# Tuning a minibinder against a VapC family toxin

One phenylalanine stands out on this target, a type II toxin-antitoxin system VapC family toxin from the DPANN group: the starting binder gathers a histidine, two methionines, a glutamine and an alanine around it.

Target sequence: MGYLIDTSILIEIENNNHRIIEEIEKLRHSAETNLFISIFNFCEIYYGAINKNEKNKSKTVERLNEYDLLNTTQKTGKIFCELLCELKKAGKLIPYFDLFIAAIAVENNLTLITGDNHFRNISRLHQVILTI

Starting 93-residue minibinder: MKLNKDDPHFPMIMFMVSFLMAKDPKYKEKYKEVKDDEDKLVEAAEEFLIDRGEDPKDSNGVQVVLAFEFSQQFGNKNDNRVSVKDFLKAIES

The predicted pose of the binder on its target:
């Protein structure tokens, strides 16, 4: 069992939010697991860094390298469609990039760590929502 | 037919479209010409999306197409692990 770290939490880690960092360490210690990010989370953070300056880019790349990076598969697409149908029936749609991140977490049996409450609408998704 | 610059996903959309244009035989020279001009880059991105059958104003439609096409650049269908080193090399080229 492992954790997929959402962009909202990655931003807090980048900003040295000690409370968030301690929460992540507690979760990792209890589960003896790797931390993952998706290619979408990576690109969100990387894009923000390259728009600032070269030193920020280098530090961000160094820290992102500590995560195991996950891409999609064709199975991700199937899970995405299943989650989309569920959310449409409930009238609780979320942005499609976020739904892809959730599909990757479900596919890989990972718990999503996020600061965003809209993931609560996905019952198949194991998640830990941290207050930011 | 315009991308919504106020879309919270606009930066990610532009990043992924730019990456795909830079590798597309039809668009790679256009990308080199316009990459430093934000307005012209957005116009090229809109043309790229329209050529792929997408409406740039449909943010979720654009997101799903980009998610699949961008992902296809970085692995095989049976293995979802990506080397961070190889991924960085690809997106920085």
């Amino acid at each position: 069992m492992g954790y997929l770290i959402d962009t909202s939490i990655l931003i807090e880690i980048e900003n040295n939010n000690h409370r968030i960092i301690e929460e992540i360490e507690k979760l990792r210690h209890s589960a003896e697991t790797n931390l993952f990010i998706s290619i979408f989370n990576f690109c969100e953070i990387y894009y923000g860094a390259i728009n600032k300056n070269e030193k920020n880019k280098s530090k961000t790349v160094e820290r992102l390298n500590e995560y195991d990076l996950l891409n999609t598969t064709q199975k991700t697409g199937k899970i995405f469609c299943e989650l989309l149908c569920e959310l449409k029936k409930a009238g609780k749609l979320i942005p499609y990039f976020d739904l892809f991140i959730a599909a990757i977490a479900v596919e890989n049996n990972l718990t999503l760590i996020t600061g965003d409450n809209h993931f609560r609408n996905i019952s198949r998704l194991h998640q830990v929502i941290l207050t930011i | 037919m315009k991308l919504n610059k106020d879309d919270p996903h606009f930066p990610m959309i532009m990043f992924m479209v730019s990456f795909l244009m830079a590798k597309d035989p039809k668009y790679k020279e256009k990308y080199k010409e316009v990459k430093d001009d934000e307005d012209k880059l957005v116009e090229a991105a809109e043309e790229f999306l329209i050529d792929r059958g997408e409406d740039p104003k449909d943010s979720n439609g654009v997101q799903v197409v980009l998610a699949f096409e961008f992902s296809q650049q970085f692995g095989n269908k049976n293995d979802n692990r990506v080397s961070v080193k190889d991924f960085l090399k690809a997106i920085e080229s």

That phenylalanine is target F97. Elsewhere, binder helix 5 lies against target F42 and Y46, and a short binder strand pairs with target L69. No experiment backs the structures or binding outcomes here; all are computed predictions. Each round mutates the reference, the best design so far, and mutations carry forward only when the variant replaces it.

## Round 1: M16F+E92R

Binder M16, in helix 1, rests on target F40 and F97. Binder E92, in helix 5, hydrogen-bonds to target Y46 and forms a salt bridge with target K57. Is M16F+E92R at least as good as the reference?

Result: No, its predicted binding falls short. The new phenylalanine adds target C43, but the arginine only grazes target Y46 and V61. Reversing a charge beside a lysine may outweigh the extra packing.

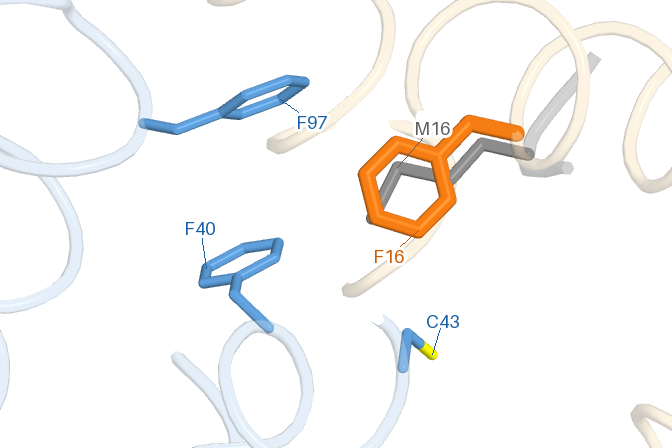
M16F beside target F40, C43 and F97, with the old side chain gray, the new one orange and target residues blue. In every panel, a dashed line is a polar contact in that particular model; the discussion ignores those that don't recur across predictions.

## Round 2: F68L+E92F

Binder F68, in helix 4, touches target G77 and F100, while binder E92 engages target Y46 and K57. What is the net effect of F68L+E92F?

Result: A net loss in predicted binding. The leucine reaches only target F100, and the phenylalanine meets target Y46 without the glutamate's polar bonds. Either loss could be responsible.

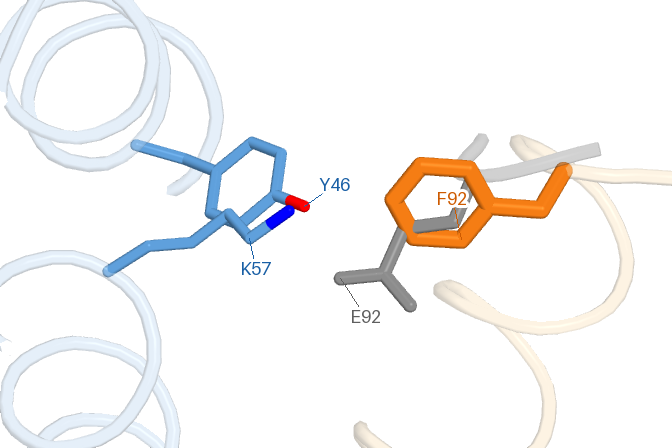
E92F with target Y46 and K57.

## Round 3: N60K+S71W

In helix 4, binder N60 hydrogen-bonds to the backbone of target Y96, and binder S71 bonds to target N71 and T72. True or false: N60K+S71W binds about as well as the reference?

Result: False; it is predicted to bind far worse. No reliable pose emerges, so contacts cannot explain why. Tryptophan may simply be too large for the serine's place.

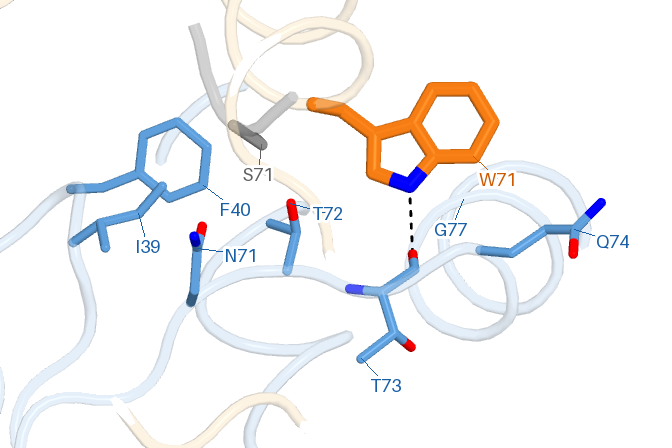
S71W among target I39, F40, N71 and T72.

## Round 4: V84Y+I91N

In helix 5, binder V84 nestles against target F42, N65 and L69, and binder I91 against target Y46. Suppose V84Y+I91N is introduced: what happens to binding?

Result: It is expected to weaken sharply. The binder's placement becomes uncertain. Tyrosine might crowd a valine-sized space, while asparagine offers an aromatic neighbor little nonpolar surface.

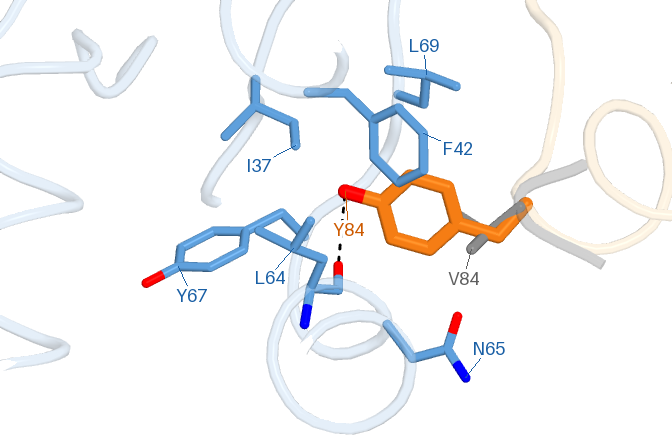
V84Y surrounded by target F42, L64, N65 and L69.

## Round 5: Q63E+F70N

Binder Q63 hydrogen-bonds to the backbone of target Y96 and F97. Farther along helix 4, binder F70 covers target I39 and C43. Does Q63E+F70N clear the bar set by the reference?

Result: No, the prediction falls far short, with no dependable pose. Glutamate cannot donate hydrogen bonds as glutamine does, and asparagine lacks the ring's hydrophobic bulk, so both mutations are plausible causes.

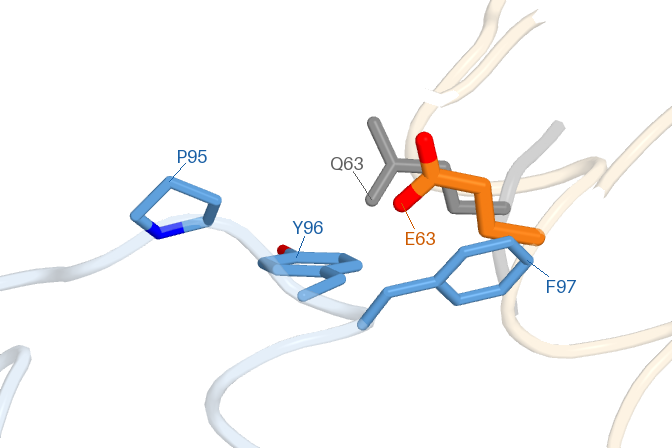
Q63E near target P95, Y96 and F97.

## Round 6: F68L+L88D

Binder F68 contacts target G77 and F100, and binder L88, in helix 5, sits among target F42, Y46 and V61. What does F68L+L88D do overall?

Result: Modelled binding declines. The leucine retains only target F100 and the aspartate only target V61. Binder V64 and E92 also lose target F100 and Y46, respectively. A charge probably suits this hydrophobic patch poorly, though F68L may contribute.

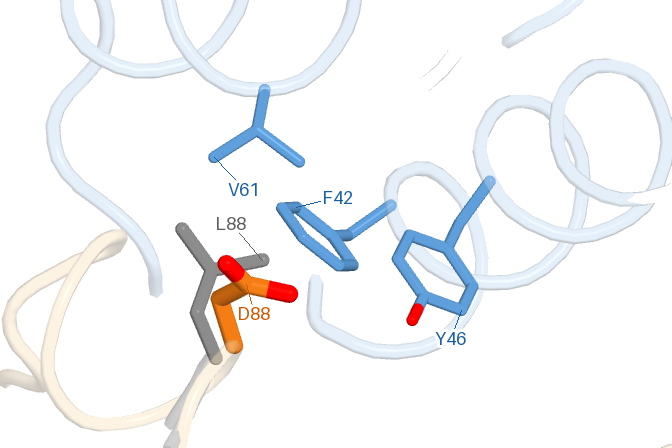
L88D with target F42, Y46 and V61.

## Round 7: F15N+L88D

Binder F15, in helix 1, lies on target C43 and Y47, and binder L88 on target F42, Y46 and V61. Is it true that F15N+L88D and the reference bind about equally?

Result: No; computed binding is far worse. The asparagine keeps both neighbors and bonds to the backbone of target C43, while the aspartate trades its packing for a bond to target Y46. Binder N60 and E92 lose hydrogen bonds. The new polar bonds apparently cannot repay the lost hydrophobic surface.

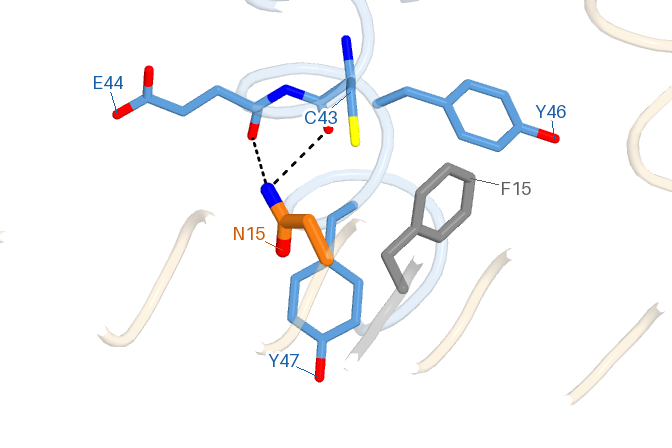
F15N alongside target C43, E44, Y46 and Y47.

## Round 8: P11S+K77Q

Binder P11, in helix 1, touches target Y47, and binder loop residue K77 just brushes target T73 and Q74. If P11S+K77Q is introduced, how does binding respond?

Result: Little change is predicted, and the reference stays. Both replacements keep the old contacts, and binder S71 gains a hydrogen bond to target N71. Neither original side chain seems essential.

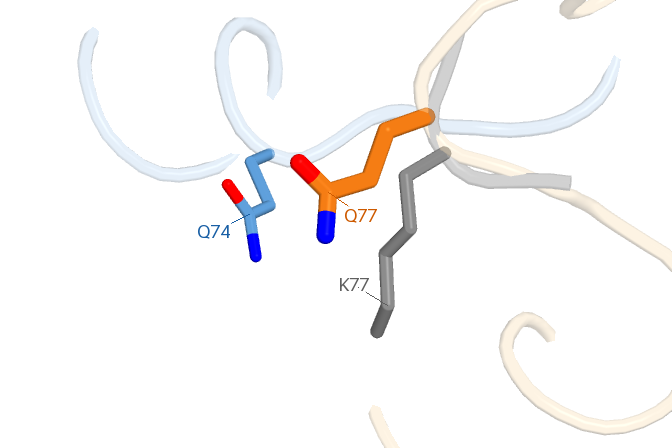
K77Q next to target Q74.

## Round 9: Q63F+I91E

Binder Q63 bonds to the target backbone at Y96 and F97, and binder I91 leans on target Y46. Does Q63F+I91E at least match the reference?

Result: No, it is predicted to miss by a wide margin, and its pose is unresolved. Like glutamate, phenylalanine removes the amide at binder position 63, and like asparagine, glutamate makes position 91 polar. Either could explain the decline.

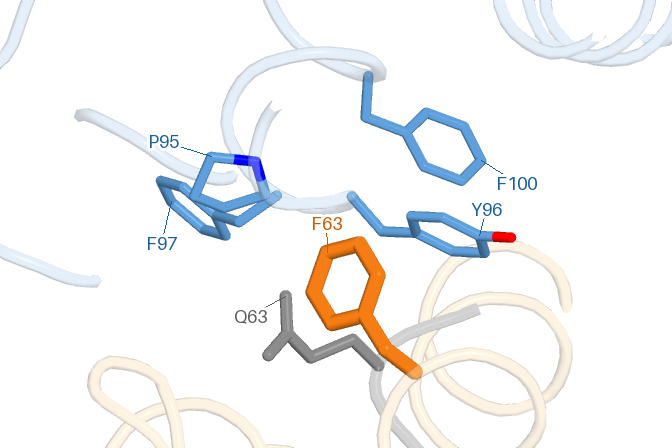
Q63F with target P95, Y96, F97 and F100.

## Round 10: N80H+V82G

Binder loop residue N80 pairs backbones with target N71, touches target T73 and bonds to target N108. Binder strand residue V82 pairs with target L69 and packs against target L69 and N71. What is the net effect of N80H+V82G?

Result: A loss in computed binding. The histidine preserves the asparagine's contacts, whereas glycine keeps only the backbone bond. Lost packing and a more flexible strand are likely causes, although contacts also shift elsewhere.

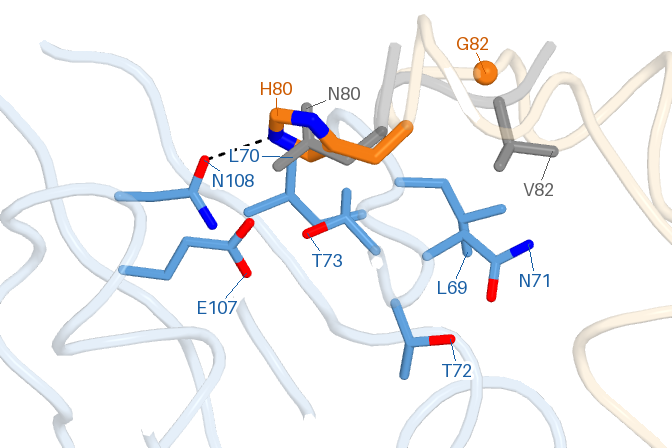
N80H+V82G along target L69, N71, T73 and N108.

## Round 11: P11G+V82I

Binder P11 rests on target Y47, and binder V82 on target L69 and N71. True or false: P11G+V82I binds about as well as the reference?

Result: False; it is predicted to bind better and becomes the reference. The glycine scarcely reaches target Y47, and the isoleucine keeps the valine's contacts, so no new contact explains the gain. Isoleucine may cover the same surface more fully while still favoring a strand.

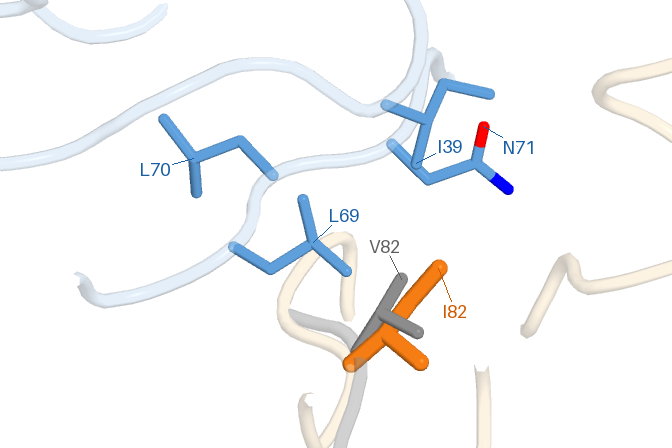
V82I beside target I39, L69, L70 and N71.

## Round 12: V64I+I91F

Binder V64, in helix 4, now meets target F80, Y96 and F100, while binder I91 meets target Y46. Suppose V64I+I91F enlarges both: what happens?

Result: Binding is expected to weaken. Binder I64 gains no partners, the phenylalanine merely skims target F42, C43 and Y46, and binder E92 stops packing against target Y46. The ring probably fits less snugly than the branched chain it replaces.

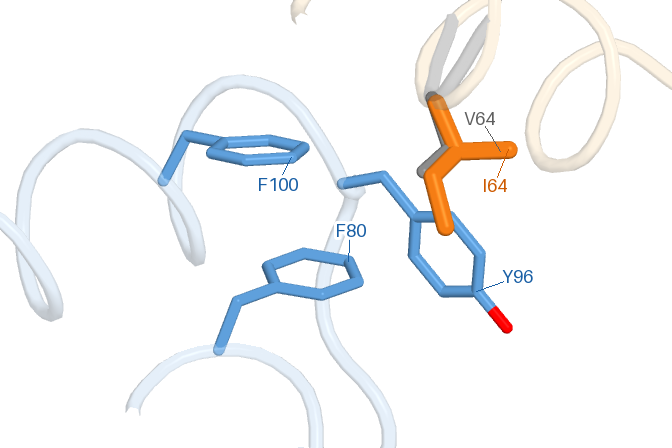
V64I among target F80, Y96 and F100.

## Round 13: M12A+E54V

Binder M12, in helix 1, contacts target C43, E44 and F97. Binder E54 lies in a loop with no consistent target contact. Is M12A+E54V at least as good as the reference?

Result: Yes, it surpasses the reference in predicted binding and replaces it. Alanine keeps the same partners, and the valine makes no lasting contact. Binder M16 gains target C43 and binder I91 gains target F42, though some packing disappears elsewhere. A smaller residue may let helix 1 settle closer, but E54V could also matter.

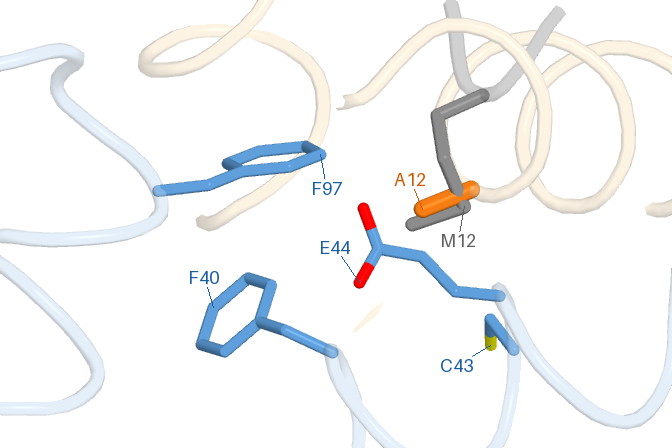
M12A facing target F40, C43, E44 and F97.

## Round 14: F15Y+L88M

Binder F15 now touches target C43, Y46 and Y47, and binder L88 touches target F42, Y46 and V61. Where does F15Y+L88M leave binding on balance?

Result: With a predicted net gain, making this the reference. Both residues keep their partners, the tyrosine adding target I50 and the methionine target L64. Binder F87 also picks up target I39. Broader packing seems to outweigh the lost hydrogen bond between binder E92 and target Y46.

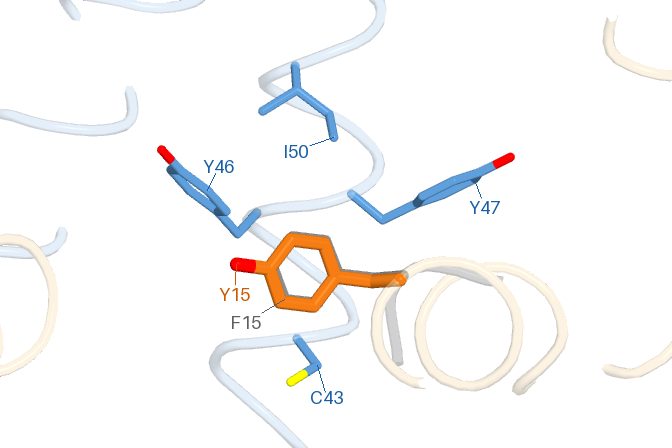
F15Y with target C43, Y46, Y47 and I50.

## Round 15: F70M+N76S

Binder F70 covers target I39 and C43, while binder loop residue N76 has no regular target partner. True or false: F70M+N76S and the reference bind about equally?

Result: False; modelled binding is far worse. The methionine only grazes target I39 and N71, and the serine finds no steady partner. Binder S71 loses its bonds to target N71 and T72, and binder I91 leaves target Y46. The ring may brace this part of the interface.

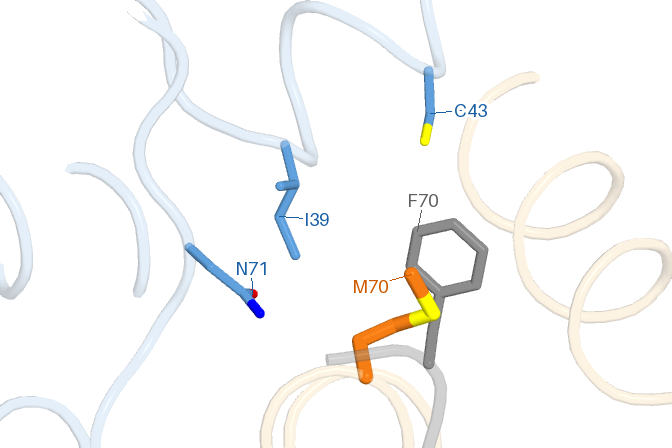
F70M near target I39, C43 and N71.

## Round 16: S71L+I82V

Binder S71 hydrogen-bonds to target N71 and T72, and binder I82 both pairs with and rests on target L69. What would S71L+I82V do to binding?

Result: It is predicted to weaken greatly. The leucine contacts target I39, F40 and T72 but forms neither hydrogen bond, and the valine keeps only its backbone pairing. Binder N80 loses some contact with target N71. As with tryptophan, bulk at binder position 71 may disturb a close polar fit.

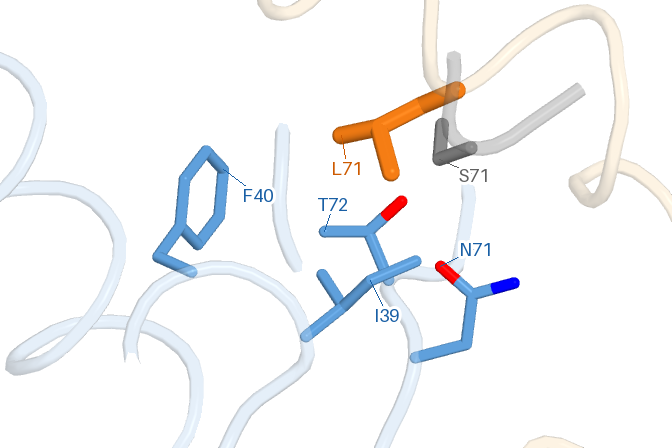
S71L amid target I39, F40, N71 and T72.

## Round 17: A12I+K85R

Binder A12 sits against target C43, E44 and F97, and binder K85, in helix 5, lightly brushes target N65. Does A12I+K85R measure up to the reference?

Result: No, its computed binding falls far short. The isoleucine adds target F40, and the arginine's backbone bonds to target N65. However, binder H9, I13 and M14 lose contacts with target D98, F97 and Y47, respectively. This suggests that the branched side chain displaces helix 1.

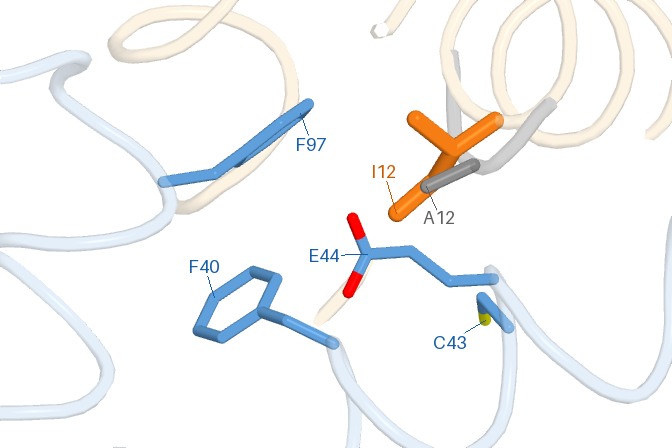
A12I against target F40, C43, E44 and F97.

## The final design

The best design comes from round 14 and carries P11G+M12A+F15Y+E54V+V82I+L88M. It is predicted to bind far better than the start, with a confidently modelled interface.

Final sequence: MKLNKDDPHFGAIMYMVSFLMAKDPKYKEKYKEVKDDEDKLVEAAEEFLIDRGVDPKDSNGVQVVLAFEFSQQFGNKNDNRISVKDFMKAIES

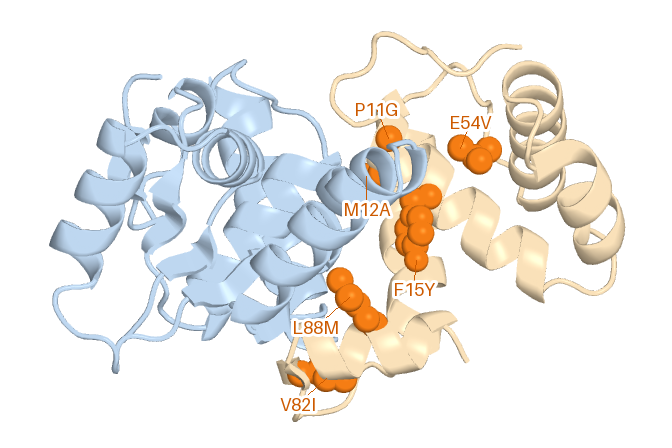
The whole final complex, with the target pale blue, the binder pale orange and side chains that differ from the start as orange spheres.

## What this target wants

Because mutations come in pairs, preferences at single positions remain inferences. Around target C43, Y47 and F97, the predictions favor a small residue at binder position 12, tyrosine at 15 and methionine at 16. They also favor keeping the amides of binder N60 and Q63, which bond to the target backbone.

Near target I39, L69 and N71, they favor phenylalanine at binder position 70, a small hydrogen-bonding serine at 71, and backbone pairing through positions 80 and 82, with isoleucine at the latter. Against target F42 and Y46, they favor nonpolar side chains of matching size: binder V84, F87, M88 and I91.

The predictions discourage bulk at binder positions 12, 71 and 84, glycine at 82, and short polar or charged replacements at 15, 70, 88 and 91. An added contact is no guarantee of better predicted binding, so check what the neighboring residues lose.